User: What is the target, and which part of it does the binder face?

Advisor: It is a bacterial antibiotic biosynthesis monooxygenase. The site spans helices, strands and loops, and combines hydrophobic side chains with charged ones.

User: The target sequence is: MTDNVYWVLVANVNEGKQEALRKLASKFVAQTQSELRALAYEWSFSDDASRLHIYERYTDSEAALAHLAKVGPVLGELLALVTPVRLDCYGRVSDAFRDATKDLPMVYYTQFDGFTR

The starting design, a 75-residue minibinder, is: DDEEKDKFDKDAVKAAAAGYLELILAFLKGNGDDGDFTDDAIDRLERVKDRLYKAFEKVIEEEDKKDDDKKKKKQ

The two are predicted to dock like this:
């Protein structure tokens, strides 16, 4: 579906916080599982667990916005454990999504070729 | 304290906007791009905070309008 919105949050894991981060991730994942339009929600460590990637994919901009509104209130818990590096966003985002996120440190990419199965 | 008087529909909006403001601040402080700026940098962040509140307020208002539209079958 060409309306999917997806992004990766890249962050450095603060020293000694890997175990706390695993526990927090379980809470975020459990909360997000109730969102039927969240197609992917994957928290991944680098090999030495010093870096975190969170890959998220939503059916469309409305689903993505609903998730952002839901996760925002607890984002401070994550920020106590990691130091964000980059936030790259993909897909044909709606005007409403862009307006809501334009002040975030998000870089938008629009696909010009390729496919998803 | 009087924060409880605002249990309207805006608590979720305020909390969401605050979370994303914290994210913005963490990027700026961690990268050092803006950490040496003063009152002007603070003023810019306050304006960003206000825009985030309005953006998420729109999301909630659109959900309320969907309920009204379903009730009136407007389309």

How do they meet?

Advisor: All structures and binding outcomes here are computed, with none measured. In the binder's first helix, Y20, L23, I24 and F27 cover a patch that includes target L68, L75, L79, P84 and L104. In its second helix, F56 and V59 lie against target L65, L68 and A69, while R51 and K66 form salt bridges with target D103 and E62, respectively. This design is the first incumbent, the running best against which a new design is compared.

User: What does F27->H do in the binder?

Advisor: It is predicted to bind about as well. The phenylalanine rests on target P84, V85, R86 and P105. Histidine keeps a flat ring there, giving up R86 but hydrogen bonding to the backbone of target V85. The polar bond may offset the reduced hydrophobic contact. F27 stays.

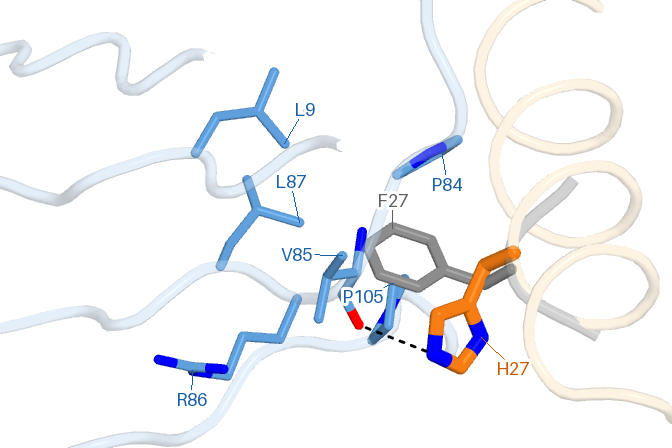
F27->H beside target P84, V85, R86 and P105, with the old side chain gray, the new one orange and target residues blue. These views use one predicted model apiece and draw its polar contacts as dashes; the description keeps to bonds found in a majority of the models.

User: And E62->K, in the second helix?

Advisor: This design is predicted to bind better. The binder's glutamate has no lasting contact, whereas the lysine just reaches the target's own E62. Replacing a negative charge with a positive one near that acid probably helps, even though binder K66 now sits near the like-charged target R37. The incumbent takes on K62.

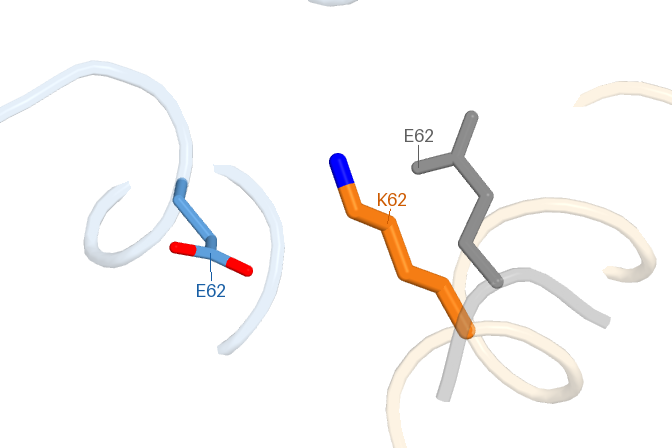
Binder substitution E62->K with the target's E62.

User: What about L23->V + V59->S?

Advisor: The pair is predicted to bind far worse, with no reliable placement on the target. In the incumbent, binder L23 lies against target L79 and P84, and binder V59 against target L65. Valine has less reach and serine is small and polar, so both helices plausibly lose hydrophobic contact. Their separate costs are unknown.

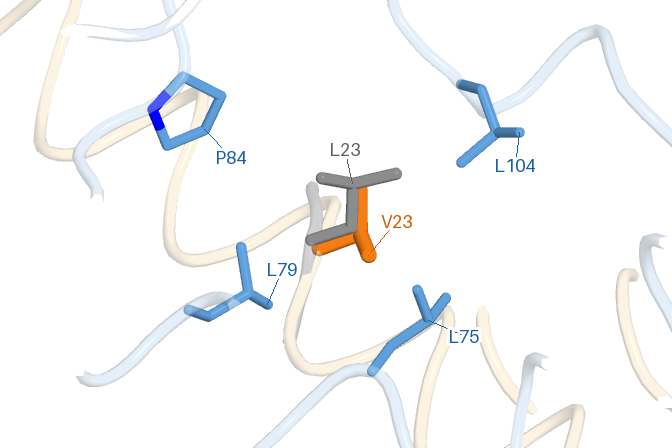
L23->V among target L75, L79, P84 and L104.

User: How does K66->E fare?

Advisor: It is predicted to bind worse. Binder K66 sits near target R37 but also forms a salt bridge with target E62, and the glutamate engages neither. Here, losing the bridge seems to outweigh relief from the repulsion, so the incumbent stands.

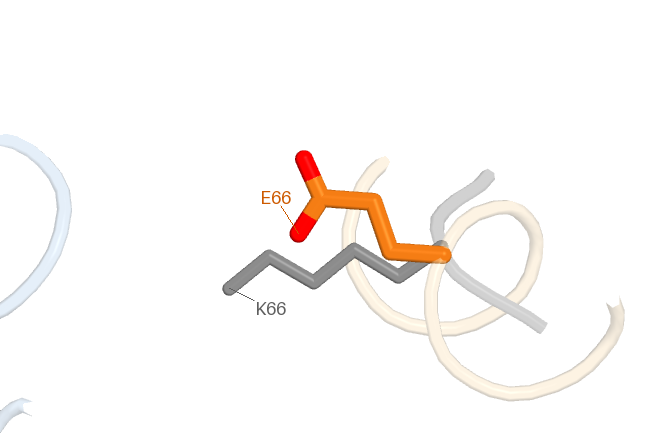
K66->E, with the old binder superposed on the new pose and no target residue near enough to draw.

User: What happens with E22->Q + A26->S?

Advisor: Predicted binding is essentially unchanged. Binder position 22 only grazes target G76 and L79, with or without its charge, and serine at 26 rests on target P84 as alanine does. These conservative substitutions preserve the contacts and are not kept.

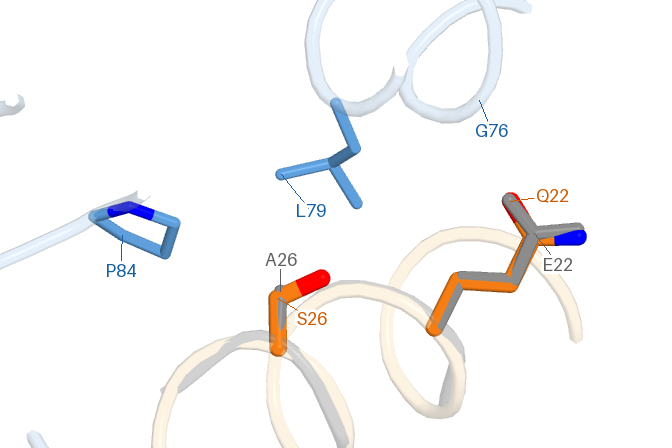
E22->Q + A26->S near target G76, L79 and P84.

User: And A16->G, in the first helix?

Advisor: That design is predicted to bind far worse, and its position on the target becomes uncertain. Binder A16 only brushes target A69, G72 and P73, too little to explain so large a loss. Glycine tends to loosen helices, which may matter in this sequence.

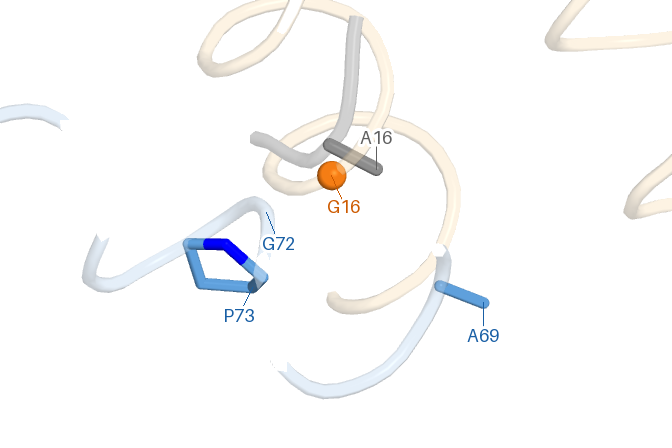
A16->G facing target A69, G72 and P73.

User: What about A16->G + V48->A?

Advisor: Together they are predicted to bind better, and both enter the incumbent. Binder G16 brushes the same residues as the alanine, and A48 touches target D103 as the valine does. Elsewhere, binder I60 gains contact with target K70 and binder E63 forms a salt bridge to it, while binder A55 leaves target A100.

Since A16->G alone fares so poorly, V48->A makes the difference when glycine is present. The smaller side chain may let the second helix settle differently, though its effect without G16 is unknown.

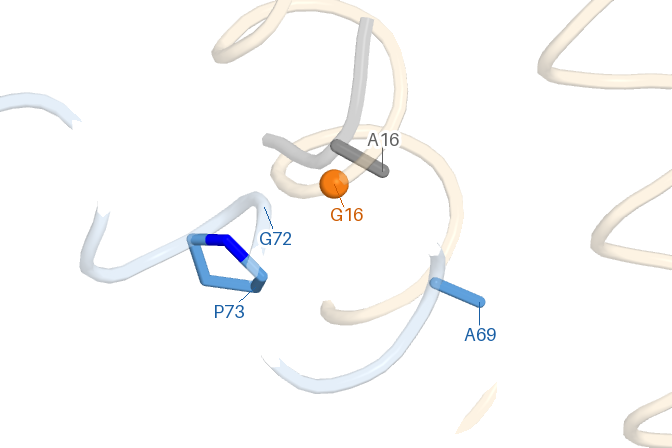
The A16->G part of the pair, with target A69, G72 and P73.

User: What does K62->F do?

Advisor: The prediction is that it binds worse. In this incumbent, binder K62 forms a salt bridge with target E62. Phenylalanine still touches that glutamate but cannot pair with its charge, and binder I60 loses target K70. Charge appears more useful here than bulk, and K62 remains.

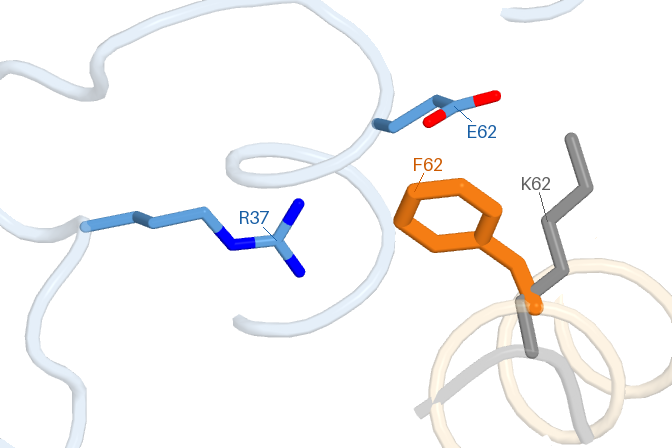
Binder K62->F near target R37 and E62.

User: How about R51->E + L52->Y?

Advisor: This combination is predicted to bind far worse, with no dependable binding arrangement. Binder R51 forms a salt bridge with target D103, despite lying against the like-charged target K102, and binder L52 touches target A100. Glutamate would put an acid beside an acid, and tyrosine could crowd the leucine's space. Either or both could be responsible.

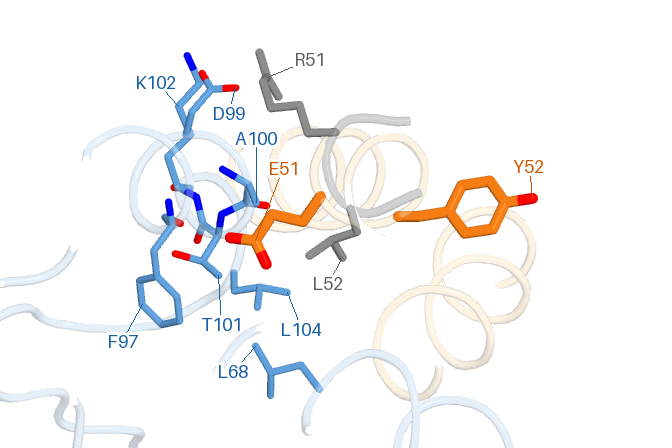
R51->E + L52->Y superposed on the earlier design's pose, with target residues including D99, A100, K102 and L104.

User: And Y20->I?

Advisor: Isoleucine is predicted to bind better and joins the incumbent. Binder Y20 hydrogen bonds to the backbone of target L68 and touches that leucine, G72, L75 and L104. I20 keeps only the hydrophobic contacts with L68 and L104.

Its neighbors gain, however: binder L23 reaches target L104, I24 reaches target D103, and A26 reaches target L79, although binder I60 loses target A69 and K70. A compact side chain may let the first helix sit more snugly, making up for the lost hydrogen bond.

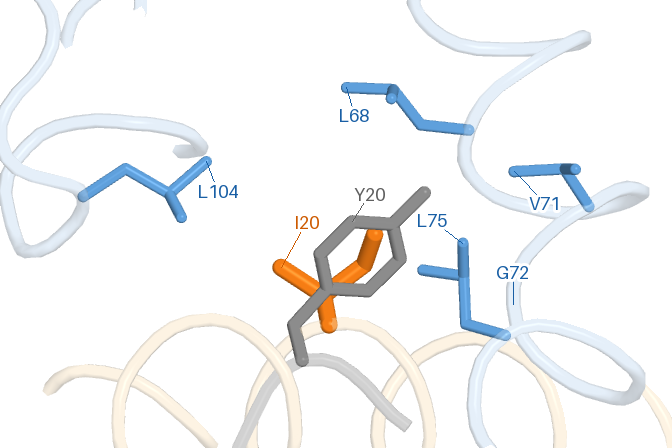
Y20->I among target L68, V71, G72, L75 and L104.

User: What comes of L21->A + K66->E?

Advisor: This pair is predicted to bind better, so both are carried forward. Binder position 21 makes no consistent contact in either form. By now binder K66 has no salt bridge to lose, only its unfavorable proximity to target R37, which glutamate removes. Binder F56, V59 and I60 gain contacts with target L65, E62 and A66, respectively.

The changed surroundings may explain why K66->E is acceptable here after its earlier cost, but the gain cannot be assigned to either substitution alone.

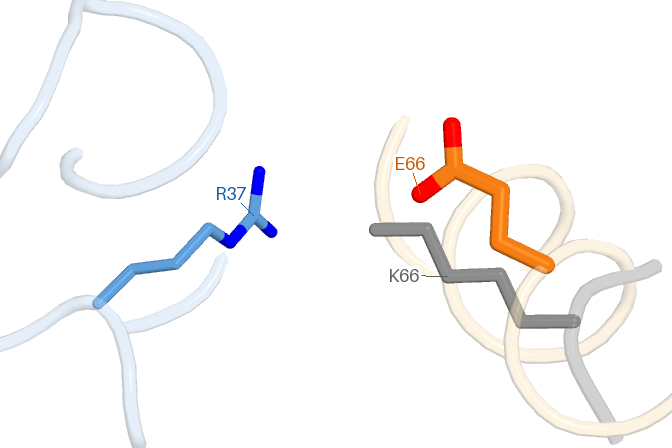
K66->E with target R37.

User: What about F56->V?

Advisor: It is predicted to bind far worse, leaving no trustworthy model of the complex. The ring of binder F56 spans target L65, L68 and A69. Valine is hydrophobic too, but probably too short to cover that surface, and it is less suited to a helix. F56 stays.

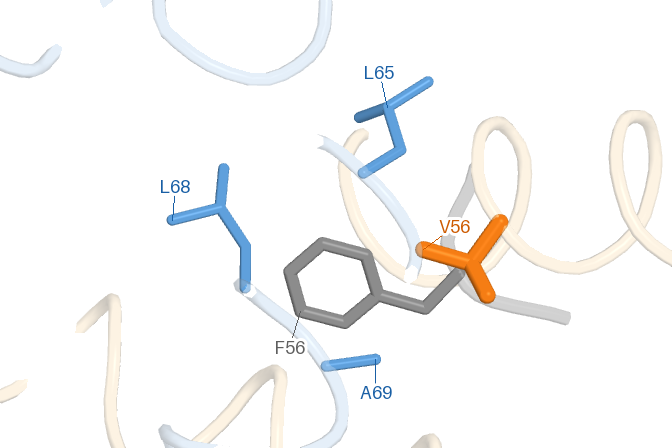
F56->V against target L65, L68 and A69.

User: How does G30->M fare?

Advisor: It is predicted to bind much as the incumbent does. Binder G30 has no regular partner, while methionine reaches target T83 and V85. That extra contact at the edge of the site apparently adds little, and it is not adopted.

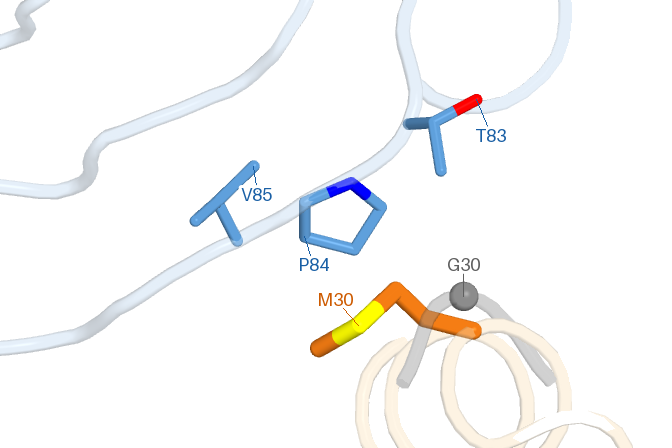
G30->M beside target T83, P84 and V85.

User: And K14->E + G30->M?

Advisor: Predicted binding again holds level. Binder position 14 stays clear of the target with either charge, and M30 now only skims target P84. The shifting contacts suggest that the methionine has no well-defined pocket.

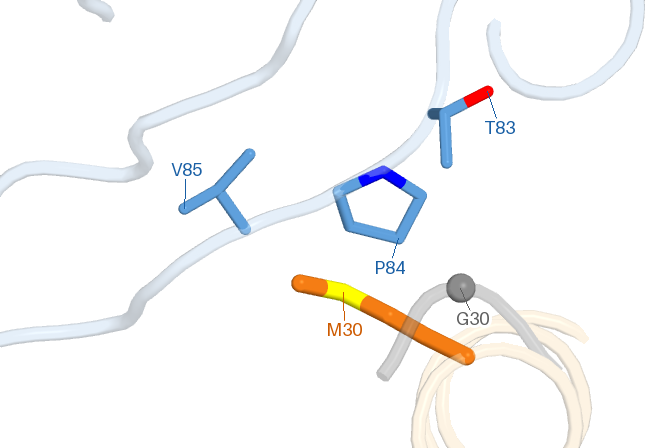
The G30->M part of the pair, near target T83, P84 and V85.

User: What about G30->M + K49->R?

Advisor: The design is predicted to bind neither better nor worse. Binder M30 leans on target V85, while binder F27 loses its contact with target L9. Position 49 of the binder keeps its positive charge and still finds no partner. The incumbent is retained.

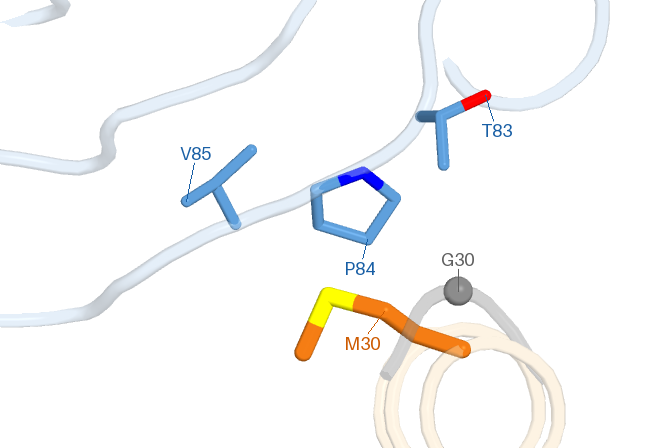
G30->M from this pair, with target T83, P84 and V85.

User: What does E22->K do?

Advisor: It is predicted to bind about the same. The binder's glutamate grazes target G76 and L79, and lysine grazes only L79. Neither target residue is charged, which may be why the reversal matters so little. E22 stays.

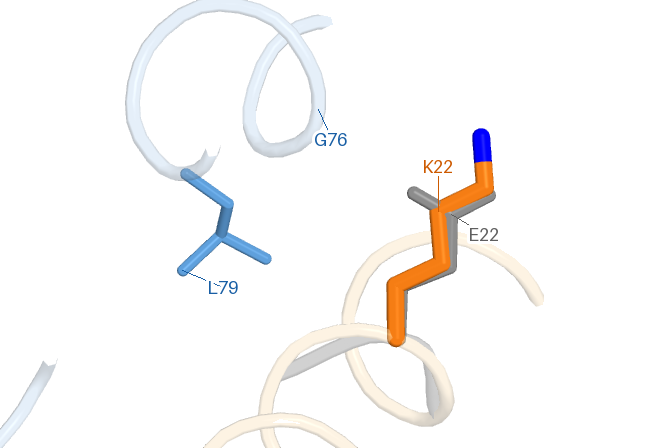
E22->K near target G76 and L79.

User: And E22->W + R51->K?

Advisor: These are predicted to bind far worse. Binder W22 loses even the glutamate's light contacts. Binder K51 keeps the salt bridge to target D103 and the contact with A100, but no longer lies against target D99 and K102 as arginine does, though it remains near K102's charge. Binder L23, F27 and I60 also lose target P84, L87 and A66, respectively.

Keeping the salt bridge is therefore not enough in this design. Arginine's broader reach may matter, but the bulky tryptophan could also be the cause.

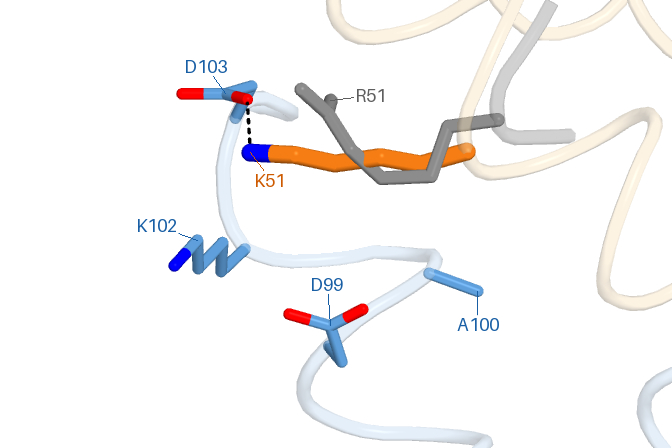
R51->K among target D99, A100, K102 and D103.

User: What about E57->V + D64->A?

Advisor: No real change in binding is predicted. Neither binder position engages the target before or after, so removing these acids presumably leaves the interface undisturbed. They are not carried forward.

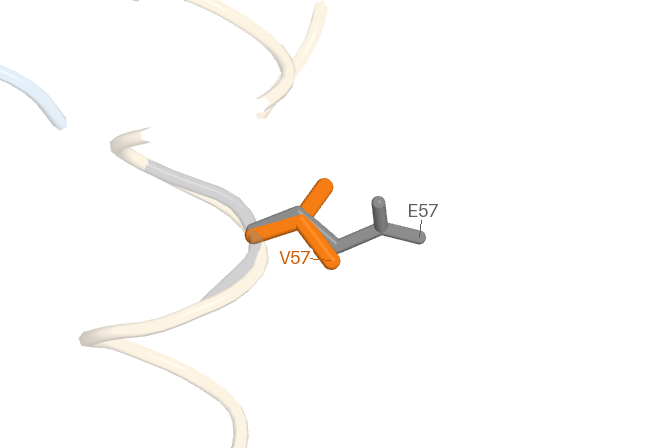
E57->V, with no target residue near enough to draw.

User: Which design comes out best overall?

Advisor: The incumbent carrying A16->G + Y20->I + L21->A + V48->A + E62->K + K66->E. It is predicted to bind far better than the starting design, and its interface is modelled with confidence.

Its sequence is: DDEEKDKFDKDAVKAGAAGIAELILAFLKGNGDDGDFTDDAIDRLERAKDRLYKAFEKVIEKEDKEDDDKKKKKQ

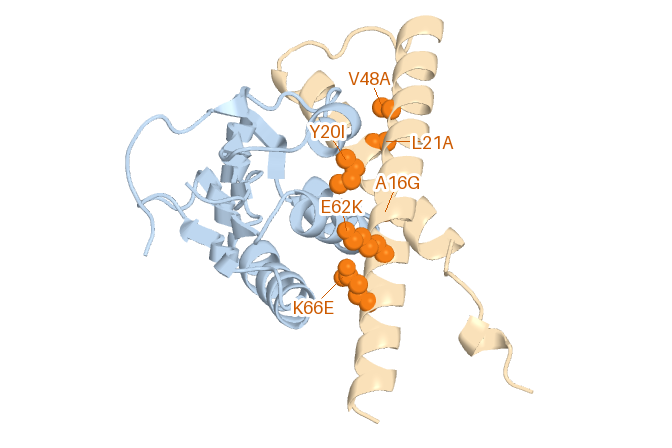
The final complex, with the target pale blue, the binder pale orange and side chains that differ from the start as orange spheres.

User: What does this target want from a binder?

Advisor: The predictions favor hydrophobic side chains of fitting size on both helices. On the first, compact I20 meets target L68 and L104, while L23, I24 and A26 extend the coverage across target L75, L79, P84 and L104. A flat ring at binder position 27 lies over target P84 to L87 and P105, with histidine also tolerated. On the second helix, large F56, flanked by V59 and I60, covers the target helix from L65 to K70.

Around that core, they favor complementary charges: binder R51 with target D103, binder K62 with target E62, and binder E63 with target R37 and K70. Binder G16 is favored only alongside A48, and E66 only in the later setting that includes A21.

They argue against shrinking binder F56, shrinking L23 and V59 together, putting an acid or a hydrophobic ring at binder position 62, and both paired substitutions that replace R51. Methionine at binder position 30 and the tested changes at 14, 49, 57 and 64 bring no predicted gain.